# Substitutions at the interface of a minibinder with a bacterial FeoA family protein

The starting design was a 77-residue minibinder that placed one strand and two helices against its target, a bacterial FeoA family protein. None of the binders described here was made or assayed, and every structure and effect on binding is a computed prediction.

Target sequence: MQPLHTIEEGASCQVQRIDGDTRFISRITSVGITPGCTIKVLRNKPFAPILVYSRDTVLAINKNEANRLLVKGDG

Starting binder sequence: GARIHFMEDEEDHSSSDEARYKRHYFRFIRQLAESIEDLARRRRLSERQFLRLIQRVVDRVEAEAAAAVAAEEAANQ

Modelled complex:
């Protein structure tokens, strides 16, 4: 189980746990990111937000926020 | 249909190159988000086509954000 920002571009991962206060958890779940969902990392460049894709949704997340998404890589 | 969402830390107001880059990045991609969503819907893009469009837009946004930071550095010399 690892923070989202450590997943390489092009890889898929599964959300295991969302750490953070109620506000953060509510924000992330409102866009469809919940424990058990699979997300694909579209872009992960230094000093840039991480772009992920899940079910019709692209999400741009600052790495500070991405540290709160704990995932398991698929490969 | 396809949606684009943003989760950014609004408390990073520093003048570092990283902070400037992030501010420009989000500014540019927010400006294009509605157009990208509308195009995908109107053209009935497949998932593969939508993701390809996103990659092209992100390539441009990254280049424009880097250029904006570089222009600010040149102006400060």
């Amino acid at each position: 189980m690892q923070p989202l920002h450590t997943i390489e571009e092009g890889a898929s991962c599964q959300v295991q746990r969302i750490d953070g206060d109620t506000r953060f958890i509510s924000r992330i779940t409102s866009v469809g990111i919940t424990p058990g969902c699979t997300i694909k990392v579209l872009r992960n460049k230094p000093f840039a937000p991480i772009l992920v894709y899940s079910r019709d949704t692209v999400l741009a997340i600052n790495k500070n926020e991405a540290n709160r998404l704990l995932v398991k890589g698929d490969g | 249909g396809a949606r684009i969402h943003f989760m950014e830390d609004e408390e990073d107001h520093s003048s570092s190159d990283e902070a400037r880059y992030k501010r420009h990045y989000f500014r540019f991609i927010r400006q294009l988000a509605e157009s990208i969503e509308d195009l995908a819907r109107r053209r009935r893009l497949s998932e593969r086509q939508f993701l390809r469009l996103i990659q092209r837009v992100v390539d441009r946004v990254e280049a424009e954000a880097a250029a904006a930071v570089a222009a600010e550095e040149a102006a400060n010399q």

The binder's strand paired with a target strand, with Arg3, His5 and Met7 forming backbone hydrogen bonds to the target's Asp56, Val58, Ala60 and Asn62. Met7 also reached into a largely hydrophobic pocket lined by target Phe24, Arg27, Ile28, Leu59 and Ile61. The first helix covered the target loop from Phe47 to Pro49 with Glu18, Tyr21, Tyr25 and Phe26. The second lay across target Tyr53 and Val58, and its Asp59 and Glu62 formed salt bridges with target Arg43.

All substitutions were in the binder. Each mutant was built from, and compared with, the best design so far, termed the incumbent.

## p.Tyr25Gly + p.Ile54Lys

Predicted affinity fell sharply with p.Tyr25Gly + p.Ile54Lys. Binder Tyr25 had rested on target Pro49, and Ile54 on target Val58, but the mutant could not be placed reliably. Removing a ring from one helix or putting a charge at a hydrophobic contact on the other could each have been responsible.

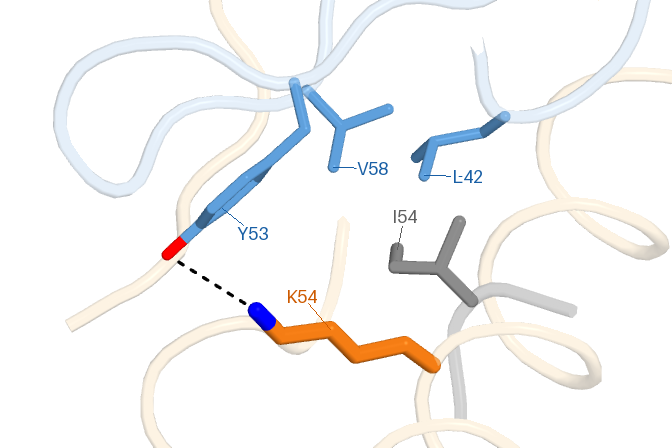
The site of p.Ile54Lys, with the old side chain in gray, the new one in orange, and target Leu42, Tyr53 and Val58 in blue. In every panel, a dashed line is a polar contact in that particular model; the text follows the consensus of the predictions, so the two can differ.

## p.His5Ala

The calculation favored p.His5Ala, which became the incumbent. Alanine preserved the strand's backbone hydrogen bonds and the contact with target Val31, giving up histidine's contact with target Thr57. Elsewhere, binder Asp9 gained contacts with target Asn62 and Asn64. A small side chain may let the paired strands settle together more easily.

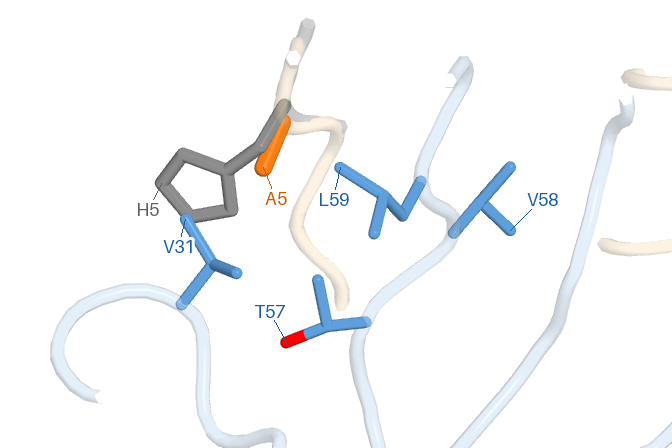
The p.His5Ala substitution beside target Val31, Thr57, Val58 and Leu59.

## p.Lys22Gln + p.Gln55Ser

With p.Lys22Gln + p.Gln55Ser, predicted affinity rose, and both were carried forward. On the first helix, Lys22 had only grazed the target, whereas Gln22 lay against target Ala48 and Pro49 and hydrogen-bonded to Asn62 and the backbone of Lys63. On the second, Ser55 kept hydrogen bonding to target Arg43 but lost the bond to the Leu42 backbone. An amide able to both donate and accept hydrogen bonds plausibly suited the loops around position 22, although its effect was not isolated.

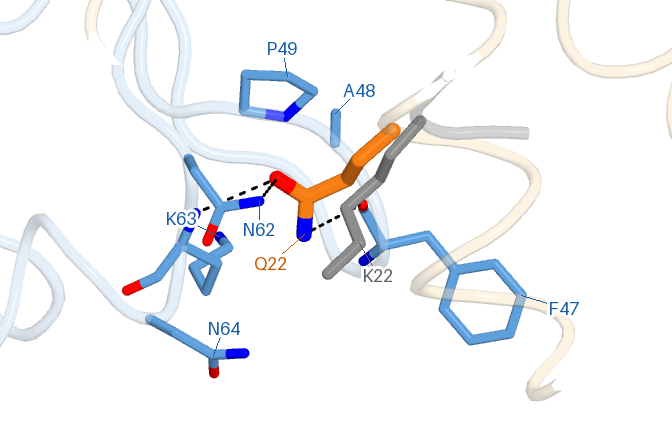
The p.Lys22Gln substitution among target Phe47 to Pro49 and Asn62 to Asn64.

## p.Asp9Tyr + p.Phe50Leu

The pair p.Asp9Tyr + p.Phe50Leu was disfavored by the calculation. In a binder loop, Tyr9 removed a negative charge near target Glu65 but lost contact with Asn62. On the second helix, Leu50 only brushed target Tyr53, where phenylalanine had engaged both Tyr53 and Val58. Binder Gln22 also lost its bond to target Lys63. These losses may have outweighed any relief of repulsion.

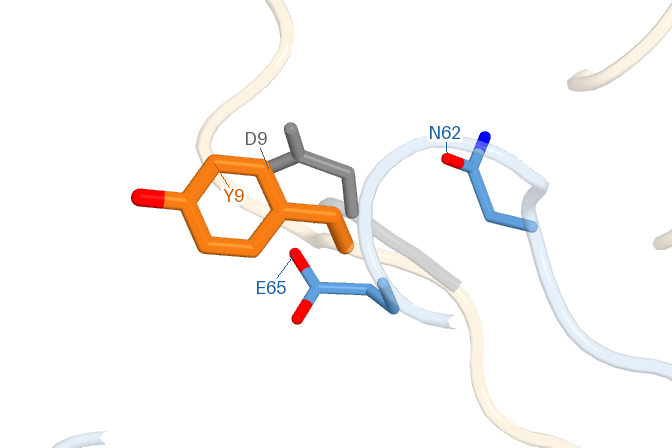
The p.Asp9Tyr substitution with target Asn62 and Glu65.

## p.Ala5Tyr

Introducing p.Ala5Tyr lowered predicted affinity. Tyrosine maintained the strand pairing and reached target Thr57, as histidine had, while binder Gln22 lost its hydrogen bond to the target Lys63 backbone. Both rings thus fared worse than alanine, suggesting that bulk was unhelpful here despite the added contact.

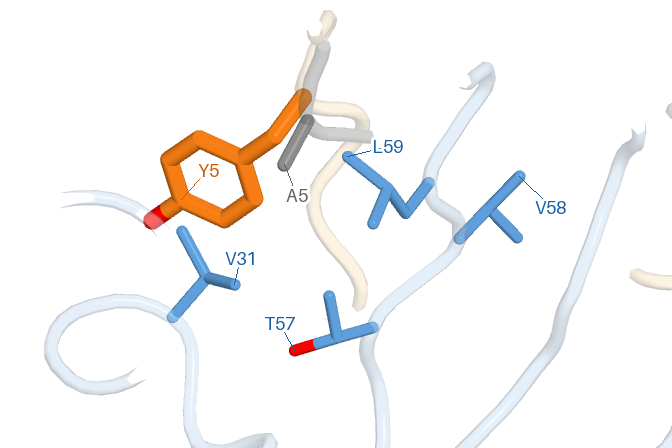
The p.Ala5Tyr substitution near target Val31 and Thr57.

## p.Asp12Asn + p.Tyr25Arg

The calculation strongly disfavored p.Asp12Asn + p.Tyr25Arg. No dependable binding arrangement emerged, so new contacts could not be assessed. Binder Asp12 had merely skimmed target Asn64 from a loop, which made replacing the ring on target Pro49 with a charged, flexible side chain the likelier cause.

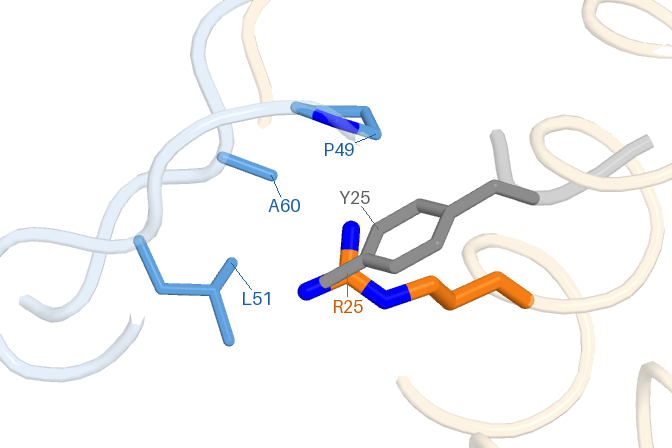
The site of p.Tyr25Arg with target Pro49, Leu51 and Ala60.

## p.Ile4Met + p.Phe50Leu

Predicted affinity hardly moved with p.Ile4Met + p.Phe50Leu, and the incumbent stood. Met4 on the binder strand made fuller contact with target Val58 than isoleucine had. Leu50 drew back from target Tyr53 and Val58, and binder Glu47 lost its hydrogen bond to that tyrosine. Gains and losses may have offset each other.

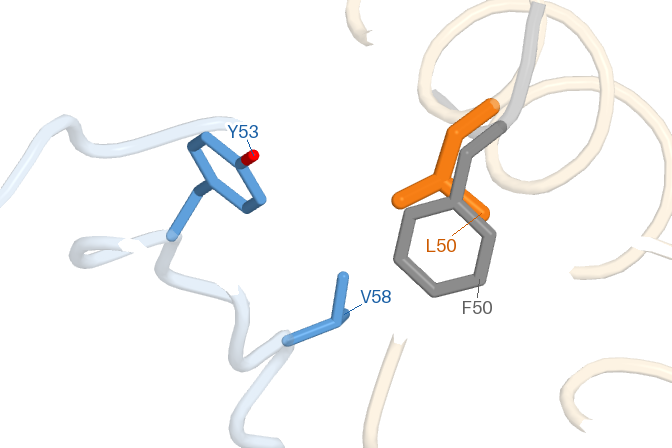
The p.Phe50Leu substitution facing target Tyr53 and Val58.

## p.Tyr25Ser + p.Phe26Tyr

A large fall in predicted affinity followed p.Tyr25Ser + p.Phe26Tyr. Ser25 still met target Pro49, and Tyr26 added hydrogen bonds to the target backbone from Ala60 to Asn62, but binder Met7 lost its backbone bond to Asn62. The new hydroxyl at position 26 may have competed with strand pairing, or serine may have covered the proline too poorly; the effects could not be separated.

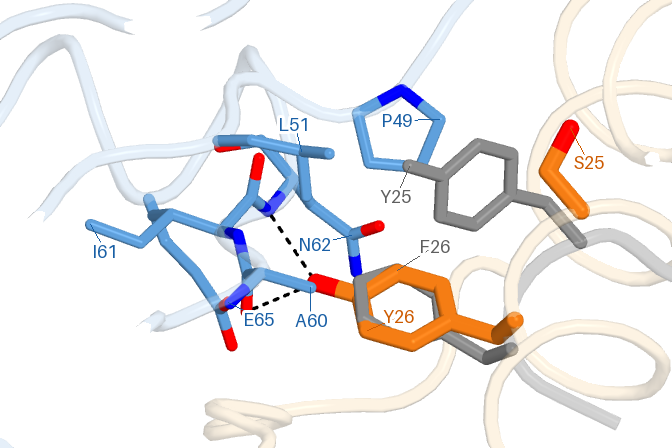
The p.Tyr25Ser + p.Phe26Tyr pair with target Pro49, Ala60, Ile61 and Asn62.

## p.Gly1His + p.Ala5Tyr

The mutant p.Gly1His + p.Ala5Tyr was disfavored by the calculation. The binder's first residue remained at the fringe of target Asp56, Tyr5 again reached target Thr57, and binder Ile54 lost contact with target Val58. The result agreed with that of p.Ala5Tyr alone.

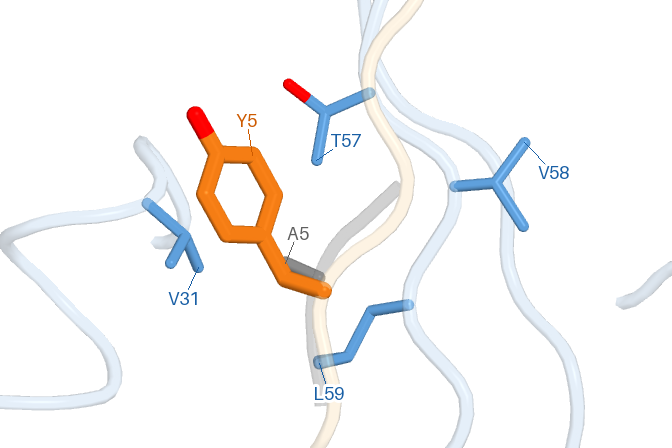
The p.Ala5Tyr substitution alongside target Val31 and Thr57 to Leu59.

## p.Asp17Val + p.Ile54Val

Predicted affinity rose with p.Asp17Val + p.Ile54Val, giving a new incumbent. Position 17 on the first helix had no stable target contact before or after, and Val54 rested on target Val58 as isoleucine had. The contacts did not explain the gain.

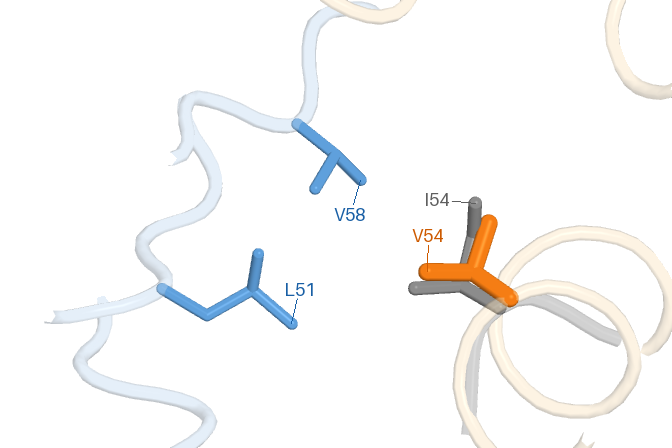
The p.Ile54Val substitution with target Leu51 and Val58.

## p.Glu10Lys + p.Tyr25Phe

The calculation was largely indifferent to p.Glu10Lys + p.Tyr25Phe, and neither was retained. Lys10 gave up the binder loop's salt bridges to target Arg23 and Arg27, while Phe25 kept the contact with target Pro49 and added Leu51. The tyrosine hydroxyl appeared dispensable, although better packing could have masked a cost from the lost salt bridges.

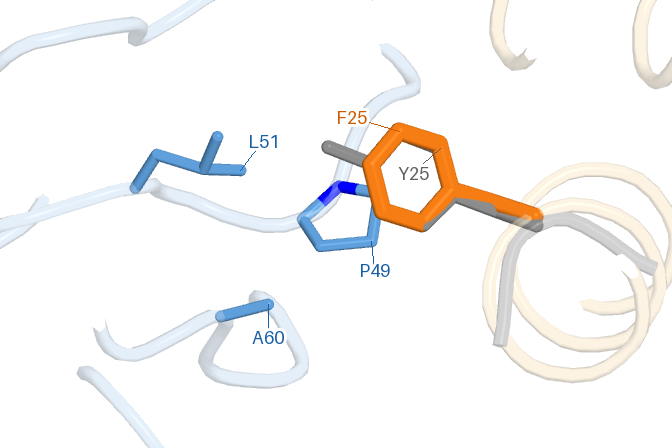
The p.Tyr25Phe substitution beside target Pro49, Leu51 and Ala60.

## p.Ala2Phe + p.Ile29Phe

The combination p.Ala2Phe + p.Ile29Phe was favored by the calculation and became the incumbent. Just before the binder strand, Phe2 lay against target Asp56, which alanine had scarcely reached. On the first helix, Phe29 met target Leu51 and Ala60, where isoleucine had made no lasting contact, and binder Phe6 also gained contact with Ala60. The larger rings probably filled unused space, though either could have supplied the benefit.

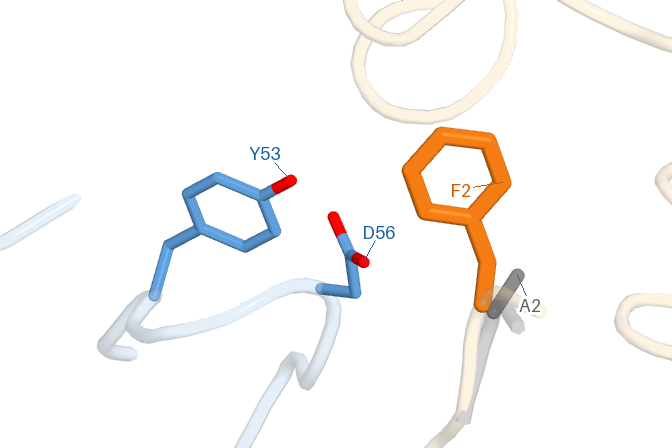
The p.Ala2Phe substitution near target Tyr53 and Asp56.

## p.Glu10Arg + p.Tyr25Phe

With p.Glu10Arg + p.Tyr25Phe, predicted affinity was about the same, and the incumbent remained. Arg10 replaced the salt bridges with a positive charge near target Arg27. Phe25 again reached target Leu51, but binder Phe29 lost that contact. This further tolerance of charge reversal suggested that the Glu10 salt bridges contributed little.

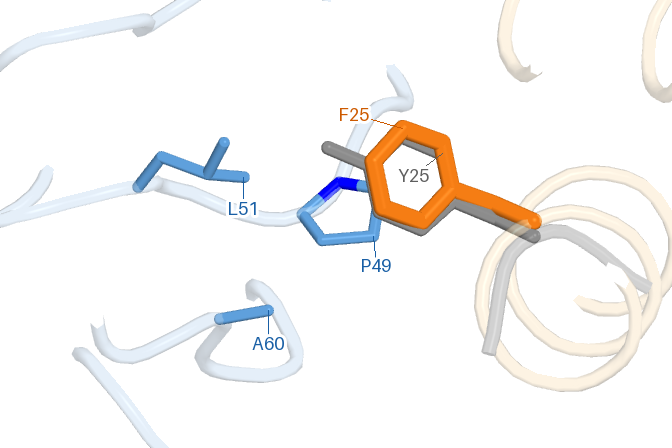
Target Pro49, Leu51 and Ala60 around p.Tyr25Phe.

## p.Val58Leu

On its own, p.Val58Leu left predicted affinity essentially unchanged and was not adopted. The longer side chain on the binder's second helix kept its contact with target Arg43 and extended to target Leu51. Binder Phe29 already touched that leucine, so further packing may have had little to add.

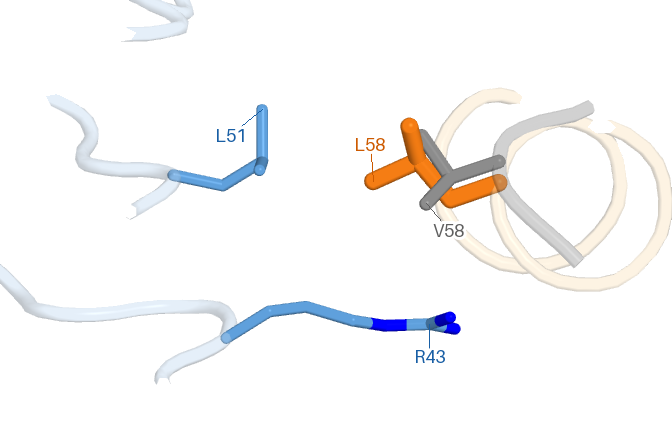
The binder's p.Val58Leu substitution with target Arg43 and Leu51.

## p.Tyr25Met + p.Phe29Val

Predicted affinity fell with p.Tyr25Met + p.Phe29Val. Met25 stayed against target Pro49, but Val29 lost the contacts with target Leu51 and Ala60. Valine was presumably too short, and methionine may also have matched the proline less well than a flat ring.

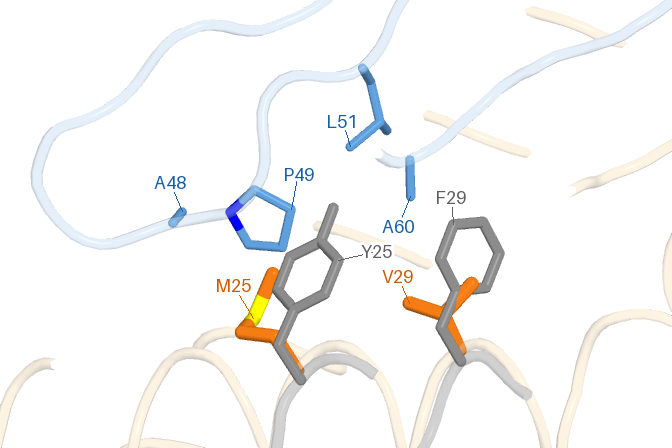
The p.Tyr25Met + p.Phe29Val pair facing target Ala48, Pro49, Leu51 and Ala60.

## p.Met7Ile + p.Val58Leu

The calculation showed no clear preference for p.Met7Ile + p.Val58Leu, so the incumbent was kept. Ile7 preserved the strand pairing and most pocket contacts, exchanging target Phe24 for Glu65. Binder Leu58 reached target Leu51 while Phe29 lost it. The pocket appeared to accept a branched hydrophobic residue.

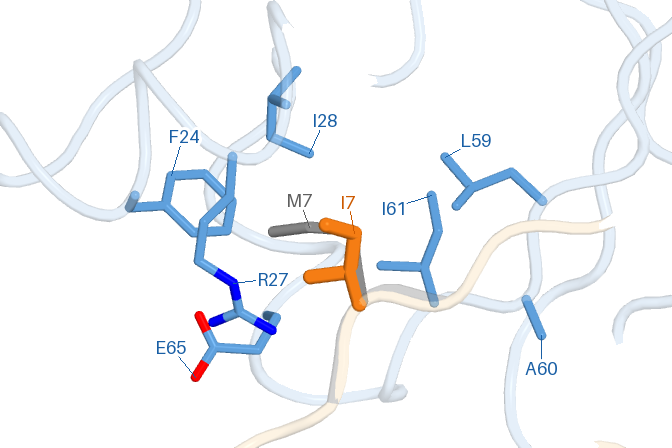
The p.Met7Ile substitution among target Phe24, Arg27, Ile28, Leu59 and Ile61.

## p.Arg3Glu + p.Asp9Pro

Little change in predicted affinity accompanied p.Arg3Glu + p.Asp9Pro, which was set aside. Glu3 lost contact with target Thr57 but kept the backbone bonds to Asp56 and Val58, consistent with a position that acted mainly through its backbone. Pro9 maintained contact with target Asn62 and Glu65, and removing the like charge brought no evident gain.

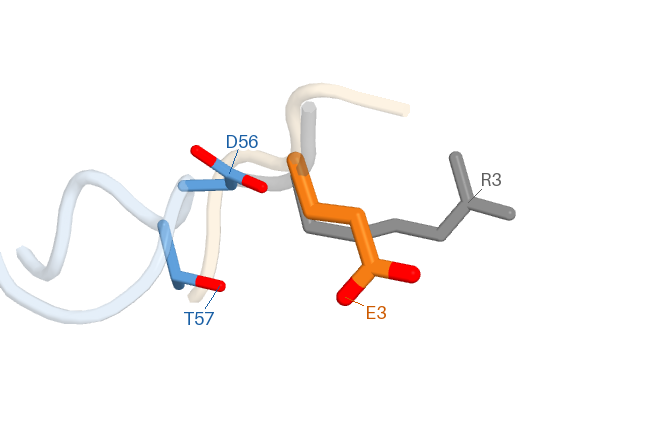
The p.Arg3Glu substitution beside target Asp56 and Thr57.

## p.Met7Ile + p.Ser55Gln

Predicted affinity stayed roughly level with p.Met7Ile + p.Ser55Gln, and neither was kept. Ile7 again occupied the pocket without reaching target Phe24. The restored Gln55 hydrogen-bonded to target Arg43, as serine had, hinting that the earlier gain from p.Lys22Gln + p.Gln55Ser owed more to position 22.

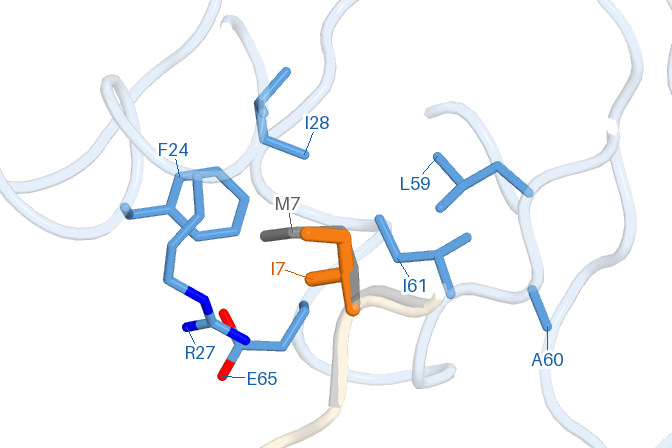
The p.Met7Ile substitution with target Phe24, Ile28, Leu59, Ile61 and Glu65.

## The final design and the preferences of the target

The best design overall carried p.Ala2Phe + p.His5Ala + p.Asp17Val + p.Lys22Gln + p.Ile29Phe + p.Ile54Val + p.Gln55Ser. The calculation strongly favored it over the starting design, and its interface was predicted with confidence.

Final binder sequence: GFRIAFMEDEEDHSSSVEARYQRHYFRFFRQLAESIEDLARRRRLSERQFLRLVSRVVDRVEAEAAAAVAAEEAANQ

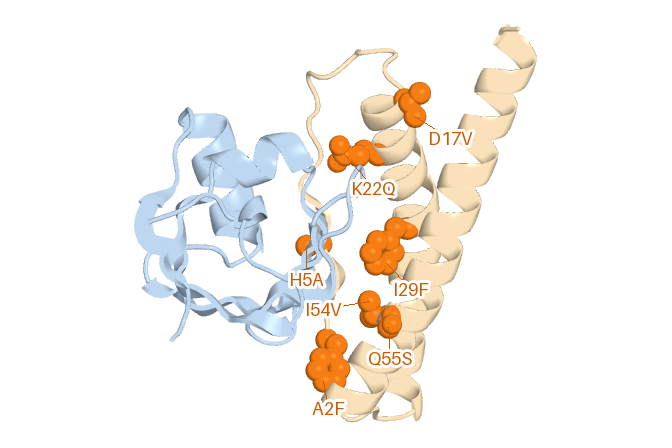
The final complex, with the target in pale blue, the binder in pale orange and side chains that differ from the start as orange spheres.

The predictions favored a binder strand paired through the backbone of positions 3, 5 and 7 with target Asp56 to Asn62. Alanine was preferred at position 5, while methionine or isoleucine served in the pocket at position 7.

On the first helix, they favored tyrosine or phenylalanine at position 25 over target Pro49, with Phe26 beside it, glutamine at 22 bonding to target Asn62 and Lys63, and phenylalanine at 29 reaching target Leu51 and Ala60. On the second, the preferred design set hydrophobic Phe50 and Val54 against target Val58, and polar Ser55 and acidic Asp59 and Glu62 around target Arg43. Most of these preferences were inferred from paired substitutions, and those two acidic residues were never varied.

The clearest feature to avoid was a bulky ring at position 5. Mutants lacking an aromatic residue at 25, or carrying tyrosine at 9 or 26 or lysine at 54, were also disfavored, though always alongside another change. Charge reversals at 3 and 10 were tolerated, suggesting that predicted affinity depended more on intact strand pairing and well-fitted nonpolar contacts than on those charges.